The starting design is an 82-residue minibinder directed at a DUF2188 domain-containing protein from Streptomyces. All statements here about structure and outcome come from computation, and none from measurement.

Target sequence: MYKIQFRNPQGHLVTAQNRDAETIQKLADKARRDMPETHELRVREVVMDQASGDFIWADCTADFTR

Starting binder sequence: SNFDGFVLEKVSEEEFEDIKKNPEKYFRKGTKWVLIRIREKGIDTTFRIYIKSNDEFVELVMKMAKKLPDQELTIPIIPPPQ

The two are predicted to dock like this:
Amino acid sequence: MYKIQFRNPQGHLVTAQNRDAETIQKLADKARRDMPETHELRVREVVMDQASGDFIWADCTADFTR
Amino acid sequence: SNFDGFVLEKVSEEEFEDIKKNPEKYFRKGTKWVLIRIREKGIDTTFRIYIKSNDEFVELVMKMAKKLPDQELTIPIIPPPQ
């Protein structure tokens, strides 16, 4: 499960979730390409934190921006 | 309701909270709808939007990101019955 988040040209937060990595990749590419004033783009994945045993949203933005 | 060719169906706050707590209860193979949460004038409203593919999901998110002042999109959690 992935969550993509970015700010639109008006500065408002857009959040979308999908378990398909290719779909999230397309959103990341289009947000950067088609909305030049978008910023604060982040992608996170649900993972189990081994220290706590809880599920957390871990940053994986680098995997989707190159 | 209609948004740029997508049909929006209002979802109650109770159903939205249940979907957030129990996403696996609503996951089905071949997901056919998404939730979207839109803030307008300080009021949050949740809609279900029927989609046919991940390509339509991408199209929907991009169209809303460009046009709406506040929006929060949640992945499809319950497909419509087949």

The binder sits on the target through its helix 2 and strand 5. Along the helix, Phe57, Val58, Val61, Met62, Ala65 and Lys66 cover a largely nonpolar target surface that includes Phe6, Val14, Ala16, Leu27 and Met35. Near the start of that helix, binder Asn54 and Asp55 make polar contacts. On the strand, binder Leu73 and Ile75 form backbone hydrogen bonds with target Thr15 and Gln17.

Each round mutates the working design, meaning the best variant so far, and is compared with it. All mutations are in the binder.

## Round 1: E72Q

Glu72, on strand 5, has no steady contact with the target. What happens when E72Q removes its charge?

Result: The variant is about level by the score and is not kept. Gln72 only grazes target Leu13 and Thr15, so the charge here probably matters little.

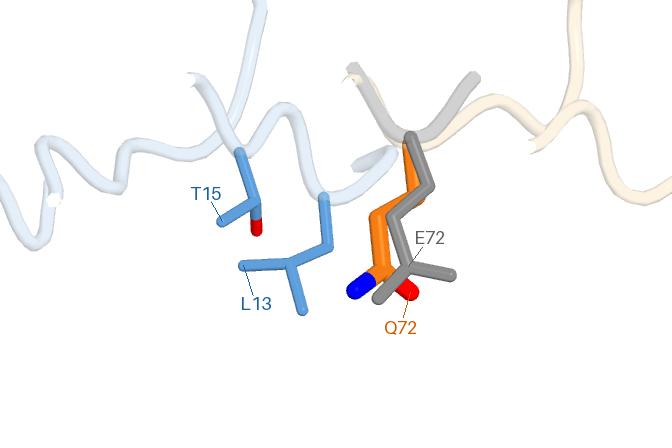
E72Q is shown near target Leu13 and Thr15, with the old side chain gray, the new one orange and target residues blue. Dashes in these pictures mark polar contacts in a single prediction; a bond that most other predictions lack is treated as absent in the text.

## Round 2: N54D

Asn54, on helix 2, hydrogen-bonds to target Asn18 and Thr23. How does N54D, similar in shape but negatively charged, compare?

Result: It performs about the same in silico, and Asn54 stays. Asp54 still rests against Thr23, but loses both hydrogen bonds and lies near the like charge of target Asp20. Those bonds appear dispensable.

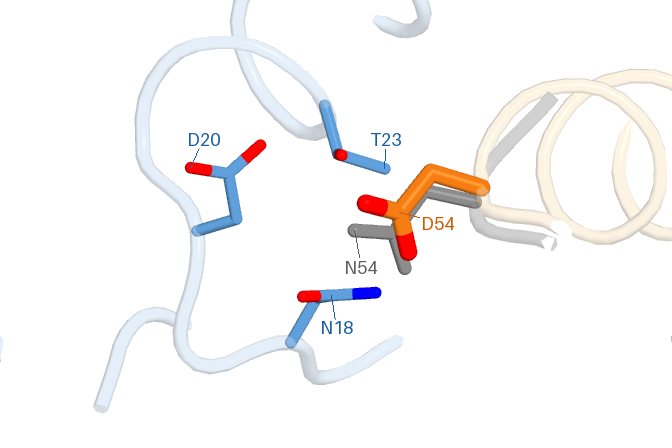
N54D is shown with target Asn18, Asp20 and Thr23.

## Round 3: D55P+L73F

Asp55, on helix 2, forms a salt bridge with target Lys26, while Leu73, on strand 5, pairs with the backbone of target Thr15. What does D55P+L73F do?

Result: The variant is far inferior by the score and is dropped. It cannot be placed reliably on the target, so its contacts are unknown. Proline removes the charge and may disturb the helix, and phenylalanine may crowd the strand, but their effects cannot be separated.

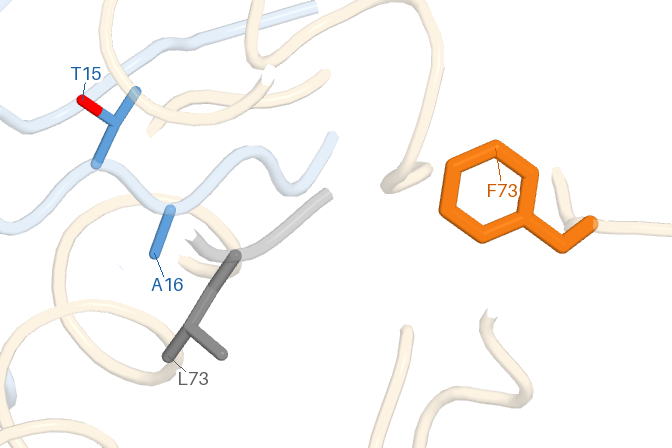
L73F is shown by target Thr15 and Ala16, with the variant laid onto the earlier design's pose.

## Round 4: N54S

What if N54S puts a smaller polar side chain where Asn54 hydrogen-bonds to target Asn18 and Thr23?

Result: The two designs are comparable by the score, so the working design stands. Ser54 keeps touching Thr23 and hydrogen-bonds to target Lys26 instead. This position seems to accept several small polar residues.

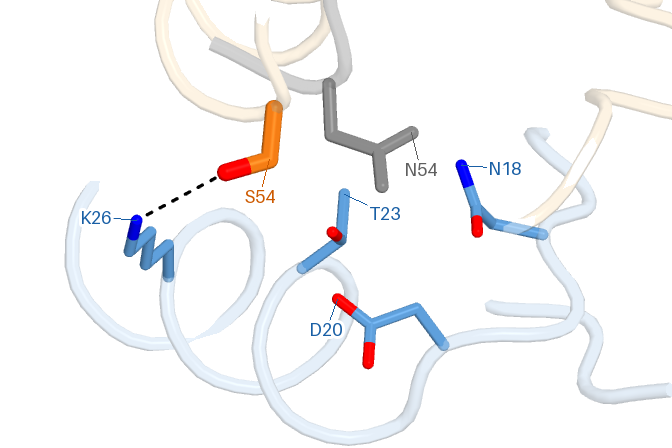
N54S is shown among target Asn18, Asp20, Thr23 and Lys26.

## Round 5: A65I

Ala65, on helix 2, nestles against target Phe6, Val14 and Met35, with a backbone hydrogen bond to Asn8. How does the larger nonpolar side chain of A65I fare?

Result: It underperforms by a wide margin in silico and is discarded. The binder shifts, and Ile65 retains Phe6 and Met35 but loses Val14 and Asn8. The likely reason is that the helix lies too close to the target here to fit a branched side chain.

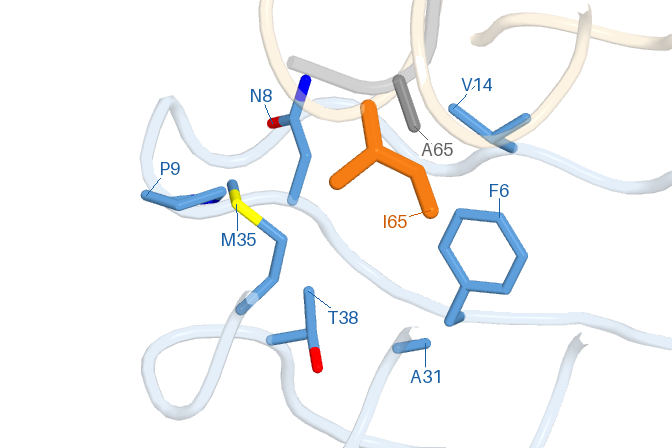
A65I is shown with surrounding target residues, including Phe6, Asn8, Val14 and Met35.

## Round 6: N54L+V61F

Asn54 bonds to target Asn18 and Thr23, and Val61, midway along helix 2, touches target Ala16 and Leu27. What follows from N54L+V61F?

Result: By the score this pair is far inferior, and neither mutation is kept. Leu54 only brushes target Asp20 and Thr23. Phe61 adds target Phe6 and Val14 to its contacts, and binder Glu59 gains a salt bridge to target Lys30. However, binder Ala65 loses Phe6 and binder Phe57 loses Asn18. The ring may wedge the helix out of place, though Leu54 could also contribute.

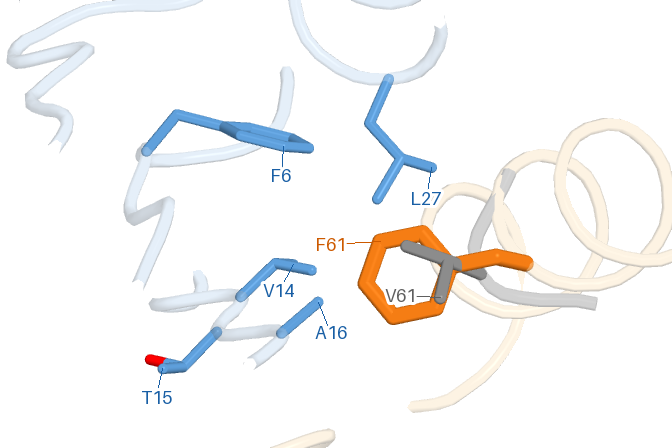
V61F is shown with target Phe6, Val14, Thr15, Ala16 and Leu27.

## Round 7: T46Y+I77M

Neither Thr46, on strand 4, nor Ile77, on strand 5, touches the target steadily. What is the effect of T46Y+I77M?

Result: The variant outperforms the working design in silico and replaces it. Neither new residue makes a steady target contact, so the contacts do not explain the gain, and neither mutation can be credited alone.

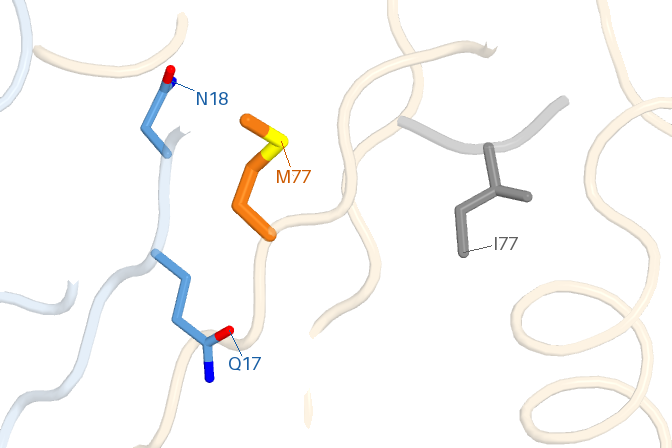
I77M is shown near target Gln17 and Asn18, with the old binder laid onto the new pose.

## Round 8: E72M

Glu72 still lacks a steady partner on the target. How does E72M, with its flexible nonpolar side chain, compare?

Result: Little changes by the score, and Glu72 remains. Met72 lies against target Thr15, but this added contact apparently contributes little.

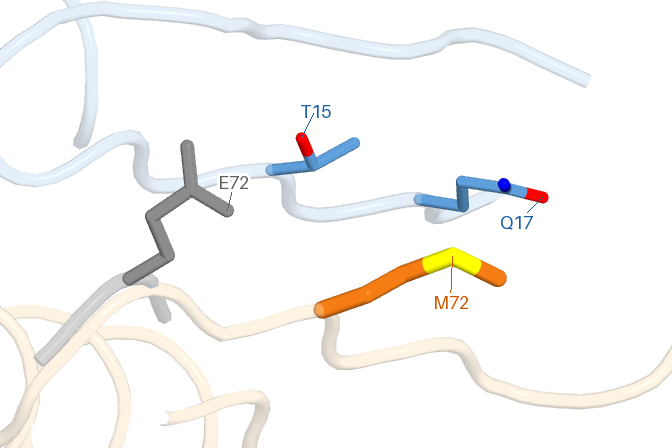
E72M is shown near target Thr15 and Gln17, with the old binder laid onto the new pose.

## Round 9: M62D+A65L

On helix 2, Met62 contacts target Leu27, Lys30, Ala31 and Met35. Ala65 meets target Phe6, Val14 and Met35, and its backbone bonds to Asn8. What does M62D+A65L do?

Result: It underperforms heavily in silico and is set aside. Asp62 forms a salt bridge with Lys30 but loses its other partners, and Leu65 touches only Phe6 and Asn8. Binder Asn54, Val61 and Lys66 also lose interactions. Reduced nonpolar cover at 62 and crowding at 65 are both plausible causes.

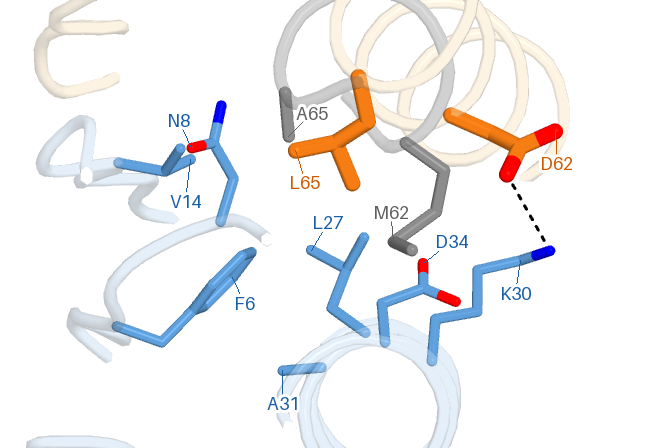
M62D+A65L is shown with target Phe6, Asn8, Val14, Leu27, Lys30, Ala31 and Asp34.

## Round 10: A65K

What happens when A65K places a long, flexible, charged side chain where Ala65 meets target Phe6, Val14 and Met35?

Result: The variant is far inferior by the score, so Ala65 stays. The prediction yields no trustworthy arrangement of the complex. Excess size would fit the results for isoleucine, leucine and lysine alike, and burying a charge may add to the cost.

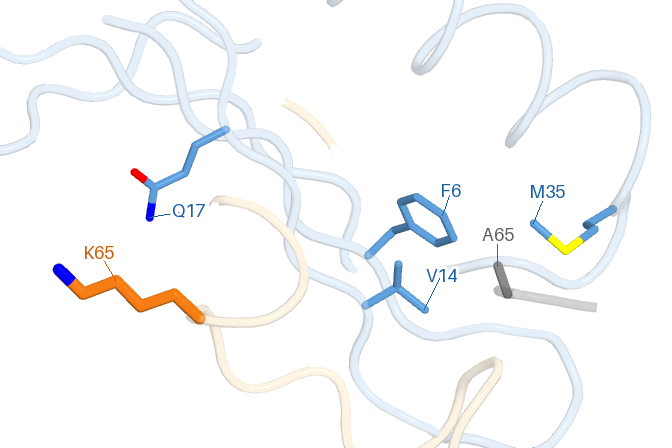
A65K is shown by target Phe6, Val14, Gln17 and Met35, with the variant laid onto the earlier design's pose.

## Round 11: P76T

Pro76 lies on strand 5 without a steady target contact. How does P76T fare?

Result: It is superior by the score and joins the working design. Thr76 rests on target Gln17 and hydrogen-bonds to it. Binder Thr74 now touches target Thr15, and binder Lys66 gains a salt bridge to target Asp34. Meanwhile, binder Met62 and Ala65 lose target Met35, and binder Leu68 loses a backbone hydrogen bond to target His12. Threonine generally suits a strand better than proline does, which may matter alongside the new contacts.

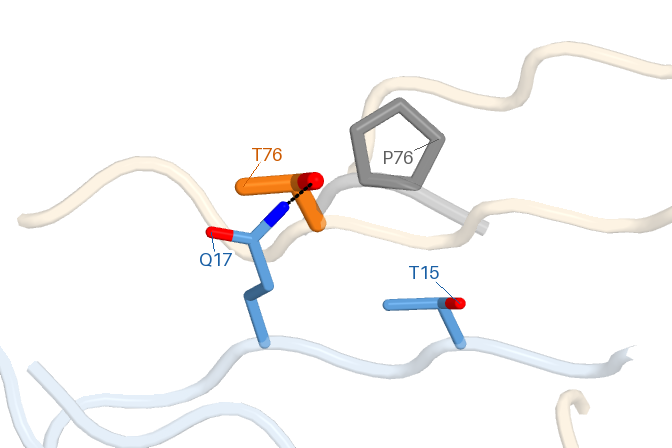
P76T is shown with target Thr15 and Gln17.

## Round 12: F57S

Phe57, on helix 2, lies across target Ala16, Asn18, Thr23 and Leu27. What comes of F57S, which trades the ring for a hydroxyl?

Result: The variant underperforms in silico and is not kept. Ser57 only skims Asn18 and Thr23, and binder Thr76 loses its hydrogen bond to target Gln17. Binder Asn54 and Val58 gain contacts with target Asp20 and Lys26, respectively, but these probably cannot replace the surface the ring buried.

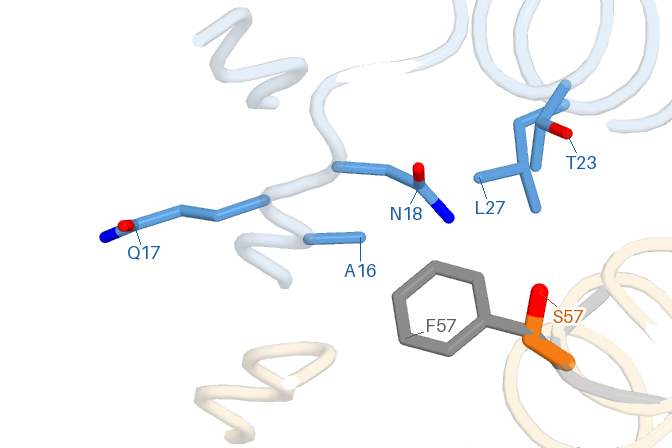
F57S is shown with target Ala16, Gln17, Asn18, Thr23 and Leu27.

## Round 13: M62R

In the working design, Met62 touches target Leu27 and Lys30. How does M62R, also long but positively charged, compare?

Result: Arginine is inferior by the score, and Met62 stays. Arg62 makes only glancing contact with target Lys30 and Asp34, and binder Lys66 loses its salt bridge to Asp34. Like aspartate earlier, it gives up Leu27, suggesting that this site prefers a nonpolar side chain.

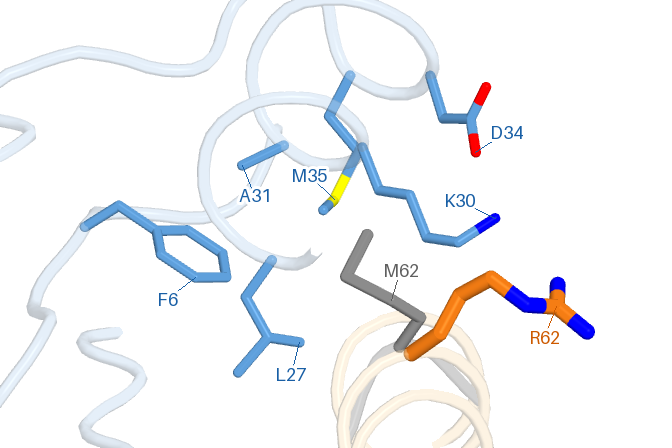
M62R is shown with target Phe6, Leu27, Lys30, Ala31, Asp34 and Met35.

## Round 14: L73V

Leu73 now pairs with the backbone of target Leu13 and Thr15 and leans on Val14. What does shortening it through L73V do?

Result: The designs roughly tie in silico, and Leu73 is retained. Val73 keeps the same contacts, probably because valine suits strands and the hydrogen bonds use only the backbone. Binder Ala65 regains target Met35, while binder Lys66 loses target Asp34.

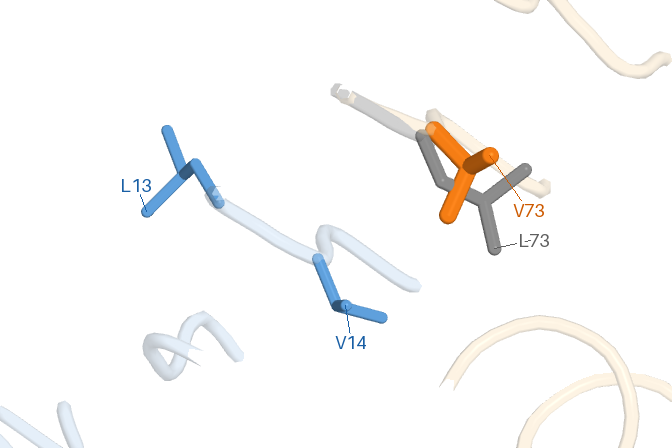
L73V is shown with target Leu13 and Val14.

## Round 15: T74E+M77Q

On strand 5, Thr74 touches target Thr15, while Met77 now pairs with the backbone of target Gln17 and contacts Asn18. What is the effect of T74E+M77Q?

Result: The pair is about even by the score and is not carried forward. Both residues preserve those contacts, and Gln77 adds a hydrogen bond to Asn18. Binder Asn54 switches its bond from Asn18 to target Asp20, binder Met62 and Ala65 regain target Met35, and binder Lys66 loses target Asp34. These changes may offset one another.

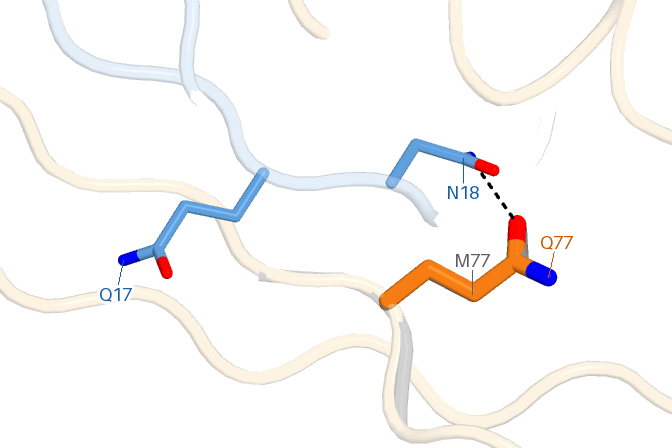
M77Q is shown with target Gln17 and Asn18.

## Round 16: K66R

Lys66, late in helix 2, touches target Met35 and forms a salt bridge with Asp34. How does K66R, which keeps the charge, fare?

Result: Performance in silico is much the same, and Lys66 stays. Arg66 keeps Met35 but loses Asp34. Binder Met62 regains Met35, and binder Pro69 loses target Gln10. As in the previous two rounds, the salt bridge seems optional.

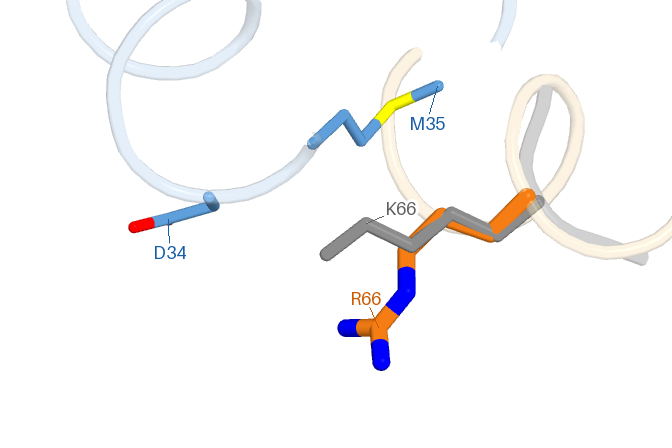
K66R is shown with target Asp34 and Met35.

## Round 17: Q71A

Gln71, in the loop leading to strand 5, lightly brushes target Asn8 and His12. What happens when Q71A trims it to a methyl group?

Result: The variant outperforms the working design in silico and takes its place. Ala71 makes a backbone hydrogen bond to Asn8. Binder Val58 gains contact with target Lys26, while binder Thr74 loses target Thr15. The smaller side chain may let the loop settle into a better bonding position.

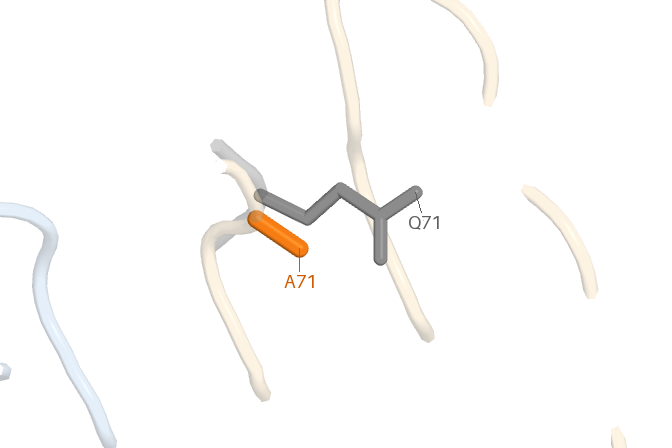
Q71A is shown alone, with no target residue close enough to be drawn.

## Round 18: T76S

Thr76 now rests against target Gln17 without a steady hydrogen bond. What does removing its methyl group through T76S do?

Result: The variant is about equal by the score, and Thr76 remains. Ser76 scarcely reaches Gln17, which suggests that the gain in round 11 owes more to replacing proline than to this side-chain contact.

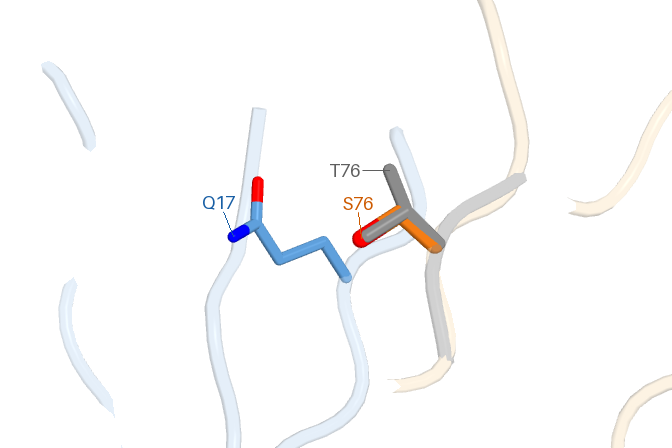
T76S is shown with target Gln17.

## The final design and what the target wants

The best design overall carries T46Y+Q71A+P76T+I77M. It is far superior to the start by the score, and its interface is predicted with confidence.

Final binder sequence: SNFDGFVLEKVSEEEFEDIKKNPEKYFRKGTKWVLIRIREKGIDTYFRIYIKSNDEFVELVMKMAKKLPDAELTITMIPPPQ

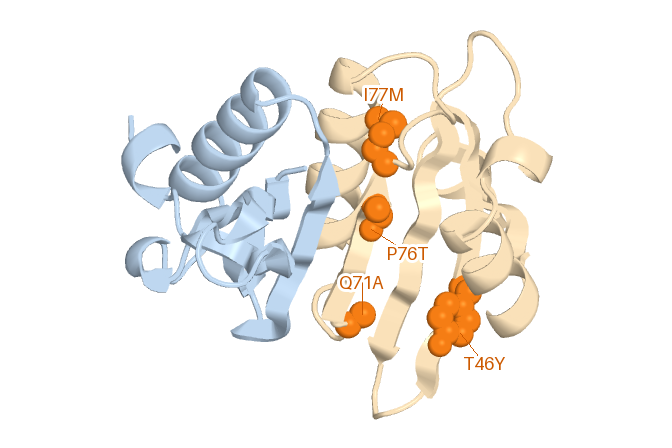
The whole final complex is shown with the target pale blue, the binder pale orange and the side chains that differ from the start as orange spheres.

The predictions favor a closely fitting nonpolar helix face over target Phe6, Val14, Ala16, Leu27 and Met35. On the binder, that means a large ring at 57, an uncharged side chain such as methionine at 62, and a very small one such as alanine at 65. Valines at 58 and 61 complete the face, although neither is tested alone.

They also favor a strand that pairs with target Leu13, Thr15 and Gln17 through the backbone of binder positions 73, 75 and 77. Leucine or valine serves at 73, threonine or serine is preferred to proline at 76, and alanine suits the loop at 71. Tyr46 and Met77 help when introduced together, for reasons that remain unclear. There is latitude at 72, 74 and 77, for small polar residues at 54, and for lysine or arginine at 66.

For predicted binding, the changes to avoid are bulk at 65, charge at 62 and loss of the ring at 57. D55P+L73F and N54L+V61F are also strongly disfavored, though only as pairs, since none of their mutations is tested separately.